# Tuning an antibody Fv against a TipAS domain

The starting design is an antibody Fv set against a TipAS antibiotic-recognition domain-containing protein from Eubacteriales. Every structure and binding effect here is computed, not measured.

Target: MKGIVEQTELLTKHLTADLSRDTASPEVQEAVSNLIAFCEENNKGIDMGENYWPFTAESYQSNPIYIEVNDRKYGVGASKFIGNAIKEYIDRR

Starting design: VH: EVQLLESGGGLVQPGGSLRLSCAASGFTFSDYSMAWVRQAPGKGLEWVSRIGSIFGTTHYADSVKGRFTISRDNSKNTLYLQMNSLRAEDTAVYYCAGASYGSRSLSKRLPTDILAHWGQGTLVTVSS VL: DIQMTQSPSSLSASVGDRVTITCRASQSISKYLAWYQQKPGKAPKLLIYKASTLQTGVPSRFSGSGSGTEFSLTISGLQPDDFATYYCQQDYPEPLTFGQGTKVEIK

Computed backbone of the complex, before any changes:
């Protein structure tokens, strides 16, 4: 539990290391890929459903709680950056 | 059987406009990222544009930015390329291509688009 | 942008020969490289993806290898049907880019 939360935060911190980057760039997309792979591997084989990541991306972009929490944690604009980066990742698949 | 069929090519003057269509069948069109790839006569393949499956994010080659617009209508299983301000160097066969099929789990999908399905192409000639 | 450079630009070979085409990426693309075959007047056909995985229906005489920046396509026992132009392609970072092509001609 704590190890999973700590690693998720580390991967998110890496993803948000430079908010000026293009969200479609290889560096950002590799960071998104690592975060998604970690989350899916640590869901113990539970199928998260086809709508989980699209909904999560929308939440990062538009849910006020996501924006407040993640912007405080990772920098102003971080939540929308994460959401857009996930959207770019989804659309490449 | 997967099929992609381009249409709308033809002869057009420089500065003119043309709209290409690509009719898709034999697969779930809405699950696929779609692309346009062109090939000038006697030349190699050049990627033109792509559009994502879920959010419709669009990307363009620098040579066509601001002039070409990719779009899709999932209800009609159709991909489009609106080409404006055409130039002689846009003369090519234009191929519609579909990326690999995705899965519900993103970690099980290919991490990059591969162009698994291709149409036969439609010729666009830009000439005075 | 990632530049993809193929070698050679063309080659002549006989039926039964082993031929190797190389593709170099200007920066690492891991193993996310595809190979396509194109015959005159026809659409390209996917042969190999992820550097070494054969697409369904592709004869086993085709093989791919490499990772990072150096990749190759090998045809073992060239057949008359194999005379075509071959393209490598990456899409690990956008934009998607192709090599310039390698034409394989009959001797």
């Amino acid at each position: 539990m704590k190890g999973i939360v700590e690693q998720t935060e580390l991967l998110t911190k890496h993803l948000t290391a430079d908010l000026s980057r293009d969200t479609a760039s290889p560096e950002v997309q590799e960071a998104v890929s690592n975060l998604i792979a970690f989350c899916e591997e640590n869901n113990k084989g539970i199928d998260m459903g086809e709508n989980y990541w699209p909904f999560t991306a929308e939440s990062y972009q538009s849910n006020p709680i996501y924006i407040e929490v993640n912007d405080r944690k990772y920098g102003v604009g971080a939540s929308k950056f994460i959401g857009n980066a996930i959207k770019e990742y989804i659309d490449r698949r | 059987e997967v099929q992609l069929l381009e249409s709308g090519g033809g002869l057009v003057q420089p500065g003119g406009s043309l709209r290409l269509s690509c009719a898709a069948s034999g697969f779930t069109f809405s699950d696929y990222s779609m692309a346009w790839v062109r090939q000038a006569p006697g030349k190699g393949l050049e990627w033109v544009s792509r559009i994502g499956s879920i959010f419709g994010t669009t990307h363009y080659a620098d040579s066509v930015k601001g002039r070409f617009t990719i779009s899709r209508d999932n209800s009609k299983n159709t991909l489009y390329l609106q080409m404006n301000s055409l130039r002689a160097e846009d003369t090519a066969v234009y191929y519609c291509a579909g990326a690999s099929y995705g899965s519900r789990s993103l970690s099980k999908r290919l991490p990059t688009d591969i162009l698994a399905h291709w149409g036969q192409g439609t010729l666009v000639t830009v000439s005075s | 942008d990632i530049q993809m450079t193929q070698s050679p630009s063309s080659l002549s070979a006989s039926v039964g020969d082993r031929v190797t085409i190389t593709c170099r990426a200007s920066q690492s693309i891991s193993k996310y490289l595809a190979w396509y075959q194109q015959k005159p007047g026809k659409a390209p056909k996917l042969l190999i993806y992820k550097a070494s995985t054969l697409q369904t229906g592709v004869p086993s005489r085709f093989s791919g290898s490499g990772s990072g920046t150096e990749f190759s396509l090998t045809i073992s026992g060239l057949q008359p049907d194999d005379f075509a132009t071959y393209y490598c392609q990456q899409d690990y970072p956008e934009p998607l880019t192709f090599g310039q092509g390698t034409k394989v001609e009959i001797k």

Numbering runs sequentially along each chain. VH CDR-H2 surrounds target Asp91 with hydrogen bonds, while VH Phe55 lies across the neighboring helices. In CDR-H3, VH Leu106 occupies a hydrophobic patch including target Trp53, Tyr89 and Ile90. VL Asp91 forms a salt bridge with target Arg92. This design is the first incumbent, the standard a candidate must beat.

## VH D113T and VL Y92H

Once these substitutions are introduced, predicted binding is neither tighter nor weaker. VH Thr113 gives up marginal contact with target Arg92 and Arg93, while VL His92 settles against target Pro26. Neither is kept.

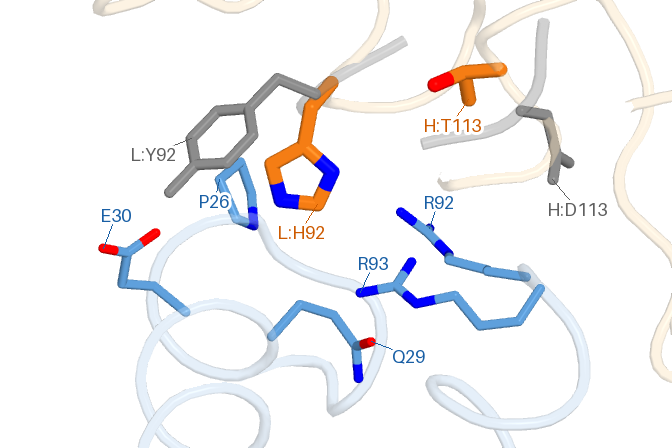
VL Y92H and VH D113T near target Pro26 and Arg92, with old side chains gray, new ones orange and target residues blue. Dashes in these pictures mark polar contacts in a single prediction; the discussion ignores those that don't recur across predictions.

## VH T57S and D113P

This pair is flagged as probably looser than the incumbent. VH Thr57 rests against target Glu88 and Asp91; serine lacks its methyl group, and proline may constrain CDR-H3. The candidate cannot be placed reliably, so both explanations are tentative.

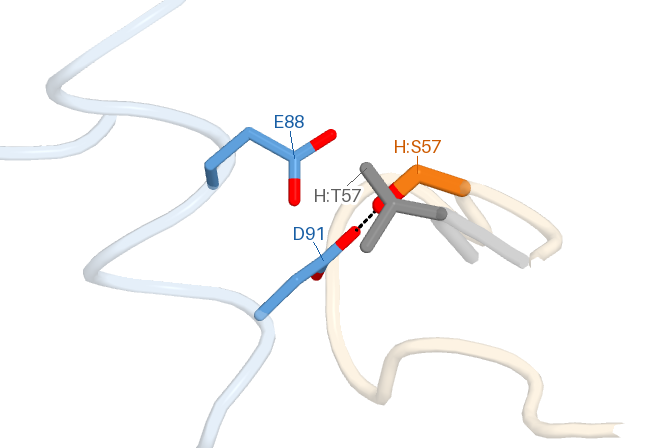
VH T57S beside target Glu88 and Asp91.

## VH S53G, I54Y, F55L and L106I

When these substitutions are modeled, the complex is essentially unaffected, and the incumbent stays. VH Leu55 loses phenylalanine's contacts with target Pro54, Glu58 and Ile90, but VH Tyr54 now covers Pro54 as well as Ile90. One ring may be standing in for another.

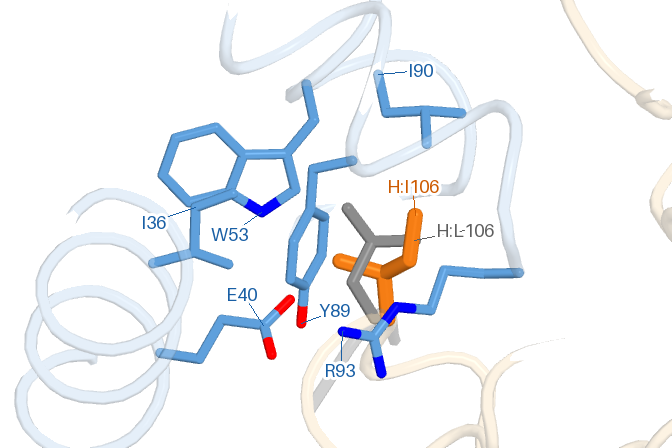
VH L106I among target Trp53, Tyr89 and Ile90.

## VH G52P, F55W, L106R and D113E

This combination weakens predicted binding. No dependable pose emerges, though putting a charged arginine into the hydrophobic patch around target Trp53 is a plausible cost.

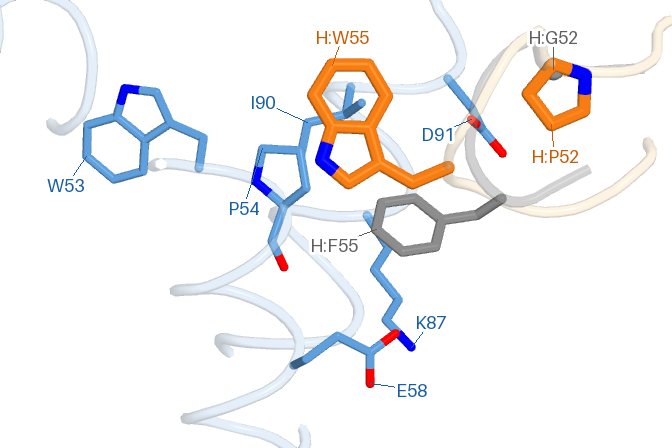
VH F55W and G52P, laid onto the earlier pose, near target Pro54 and Asp91.

## VH L106I and VL E94Y

The predicted grip of this candidate tightens greatly, making it the incumbent. VH Ile106 keeps most of leucine's packing, leaves target Ile36, and trades a backbone hydrogen bond to target Glu40 for bonds to Tyr89 and Arg93. Where VL Glu94 only grazed target Arg92, tyrosine lies against both Arg92 and Ala24. VH Arg50 also no longer crowds the like-charged Arg92.

Aromatic rings pack well along arginine, and L106I brought no net gain in its earlier combination. That points toward E94Y, although neither substitution is tested alone.

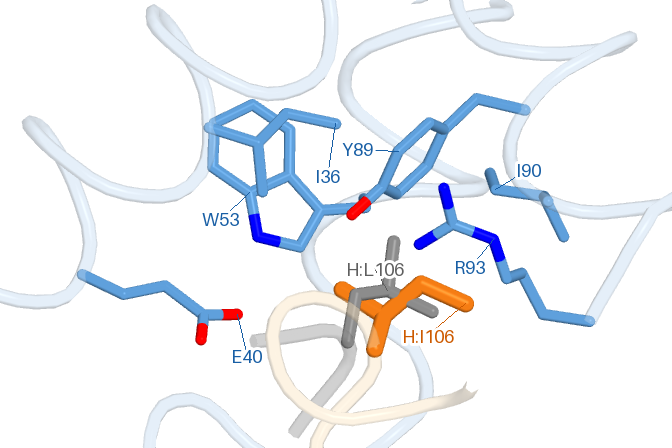
VH L106I with target Trp53, Tyr89 and Arg93.

## VH T57S and R109T

With these substitutions in place, the Fv becomes a weaker predicted binder. VH Ser57 still hydrogen-bonds to target Asp91 but no longer reaches Glu88. VH Thr109 loses arginine's packing and backbone bond to target Arg93. Either loss could matter.

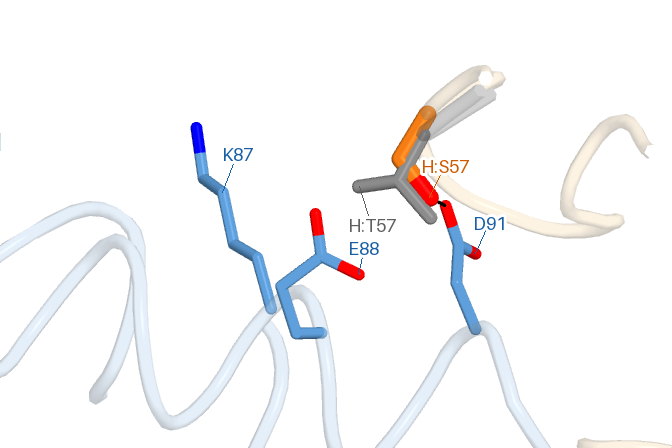
VH T57S near target Lys87, Glu88 and Asp91.

## VH G52A, T57R, S105F and VL P93L

This set registers as probably far looser than the incumbent. It replaces residues that engage target Asp91, Glu40 and Pro26 with larger ones. Crowding is possible, but there is no trustworthy pose to check.

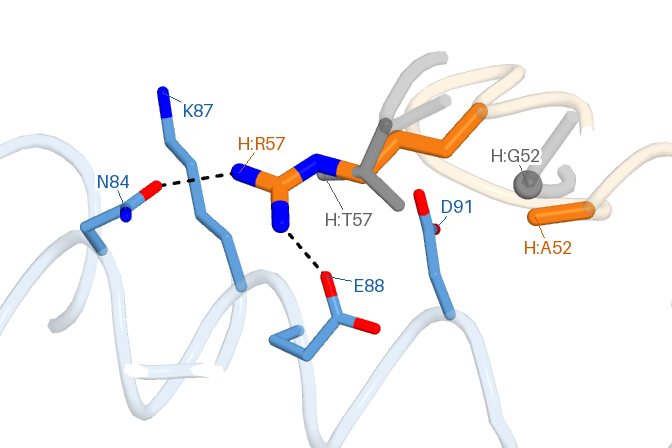
VH T57R and G52A near target Glu88 and Asp91.

## VH P111G and VL Y92F

Modeling this pair leaves the complex about as stable, so neither is retained. VH Gly111 forfeits proline's packing against target Arg93. VL Phe92 preserves tyrosine's contacts and adds target Gln29, suggesting that the hydroxyl is dispensable.

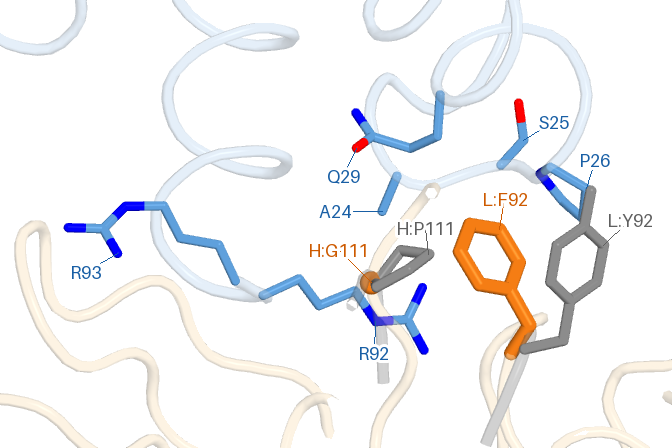
VL Y92F and VH P111G near target Pro26, Gln29 and Arg93.

## VH G52Y and S105H

These substitutions sharply weaken predicted binding, and the pose becomes uncertain. VH Gly52 sits beside target Asp91, where a ring may not fit, and histidine may not reproduce the hydrogen bond from VH Ser105 to target Glu40.

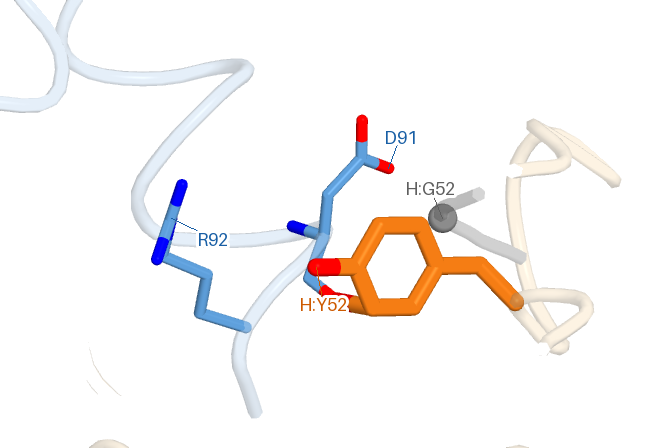
VH G52Y beside target Asp91 and Arg92.

## VH I54V and F55Y

The modeled grip of this candidate loosens greatly. VH Val54 keeps isoleucine's contacts, but VH Tyr55 loses target Pro54 and Glu58, and the packing of VH Thr57 slips too. The added hydroxyl may suit this surface poorly and displace the loop.

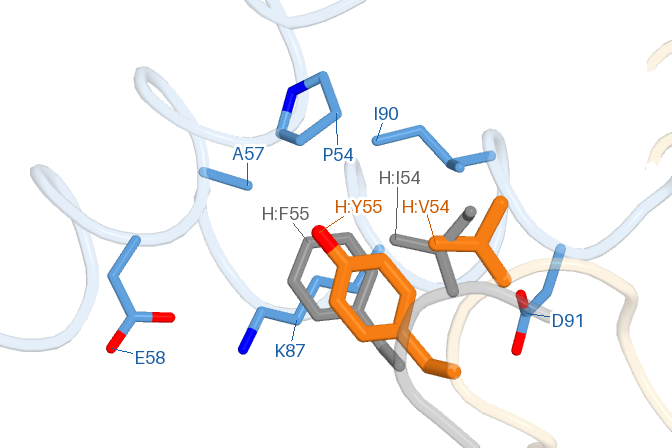
VH F55Y and I54V against target Pro54, Glu58 and Ile90.

## VH F55L and VL D91E

Once both are introduced, the Fv is expected to bind far more weakly. VH Leu55 now has no neighboring tyrosine to compensate, and the longer VL Glu91 could disturb the backbone bond to target Arg92. Without a reliable structure, these remain inferences.

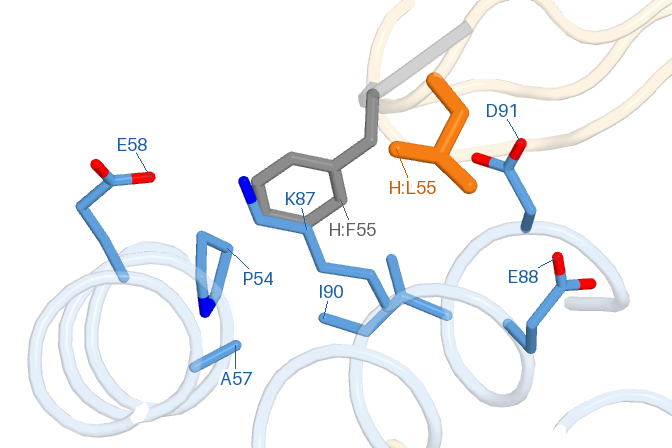
VH F55L facing target Pro54, Lys87 and Ile90.

## VH F55S, P111G and VL Y92F, P93G

This candidate is flagged as probably much looser than the incumbent, with its placement unresolved. Because P111G and Y92F were tolerated together, suspicion falls on losing the VH Phe55 ring, the contact of VL Pro93 with target Pro26, or both.

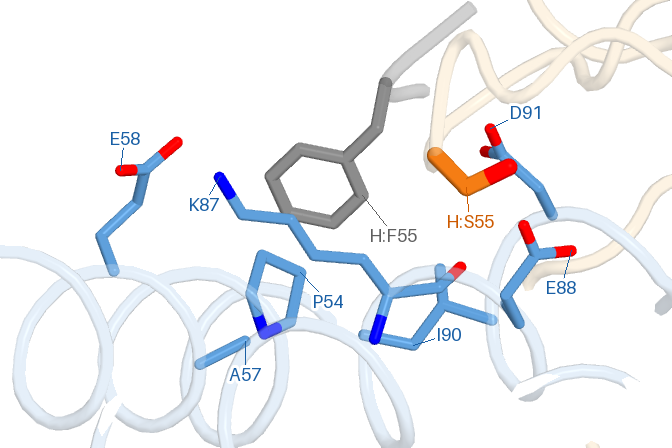
VH F55S, laid onto the earlier pose, near target Pro54 and Ile90.

## VH Y101R and P111Y

When this pair is modeled, the complex is stabilized, and both substitutions carry forward. VH Arg101 replaces tyrosine's packing against target Arg93 with a hydrogen bond to its backbone, while VH Tyr111 maintains proline's contact there. VL Tyr94 gains a hydrogen bond to target Arg92. These polar additions may explain the gain.

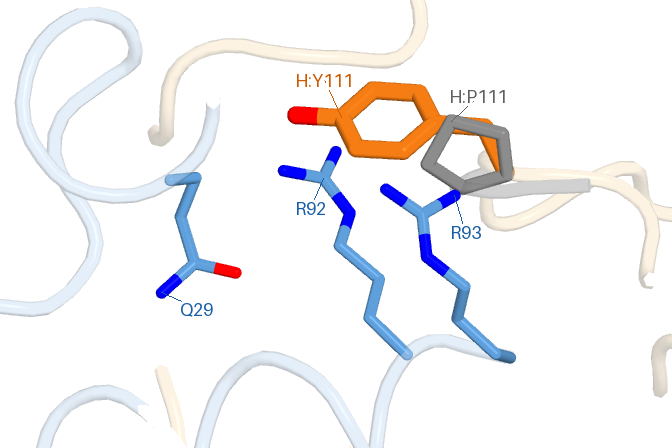
VH P111Y beside target Arg92 and Arg93.

## VH S105D, Y111Q and VL Y92I, P93L

Together, these weaken predicted binding. VH Asp105 loses serine's hydrogen bond to target Glu40, plausibly because the two acids repel. VH Gln111 lets go of target Arg93, and VL Ile92 lacks the backbone bond to Arg92. Both new VL residues still touch target Pro26.

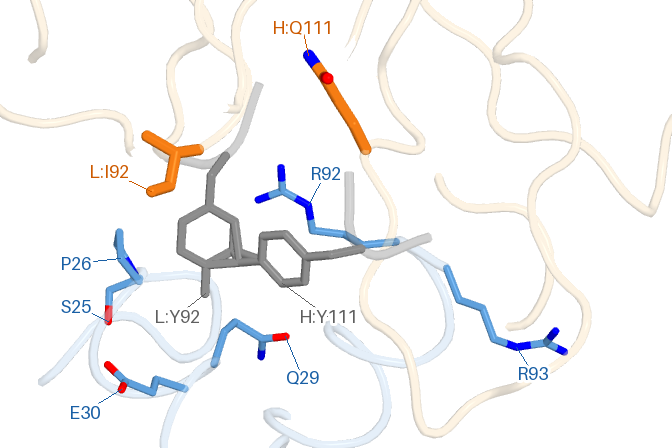
VL Y92I and VH Y111Q near target Pro26, Arg92 and Arg93.

## VH I54V, S105R, L110E and Y111K

The computed grip tightens, and this candidate becomes the incumbent. VH Arg105 lies along target Glu40 and hydrogen-bonds to its backbone, bringing positive charge to an acidic spot. VH Val54 preserves the old contacts, and VH Glu110 stays peripheral. VH Lys111 loses the Arg93 contact and approaches the like-charged target Arg92, so its contacts do not explain the gain.

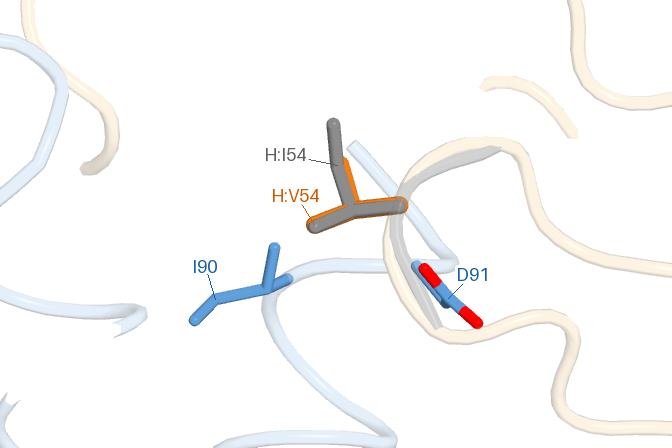
VH I54V beside target Ile90 and Asp91.

## The resulting design

This last candidate is the best overall, with far better predicted binding than the start. It carries VH I54V, Y101R, S105R, L106I, L110E and P111K, plus VL E94Y.

Final design: VH: EVQLLESGGGLVQPGGSLRLSCAASGFTFSDYSMAWVRQAPGKGLEWVSRIGSVFGTTHYADSVKGRFTISRDNSKNTLYLQMNSLRAEDTAVYYCAGASRGSRRISKREKTDILAHWGQGTLVTVSS VL: DIQMTQSPSSLSASVGDRVTITCRASQSISKYLAWYQQKPGKAPKLLIYKASTLQTGVPSRFSGSGSGTEFSLTISGLQPDDFATYYCQQDYPYPLTFGQGTKVEIK

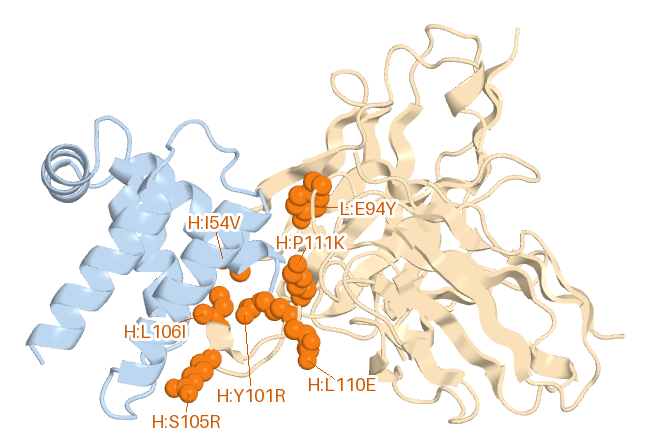
The final complex, with target pale blue, binder pale orange and changed side chains as orange spheres.

## What this target wants

Around target Asp91, the predictions favor glycine at VH 52, a branched hydrophobe at 54, phenylalanine at 55 and threonine at 57. Replacing Phe55 is tolerated only in the candidate with tyrosine next door.

They also favor an aliphatic residue at VH 106 for the target's Trp53, Tyr89 and Ile90 patch, and arginines at VH 101 and 105, which finally meet target Glu50 and Glu40. Target Arg92 pairs with acidic VH Asp113 and aromatic VL Tyr94, while an aromatic VL 92 and VL Pro93 cover target Pro26.

The predictions disfavor enlarging VH Gly52, replacing VH Thr57, charging VH 106 or setting an acid opposite target Glu40. Because every candidate combines substitutions, each of these preferences is an inference.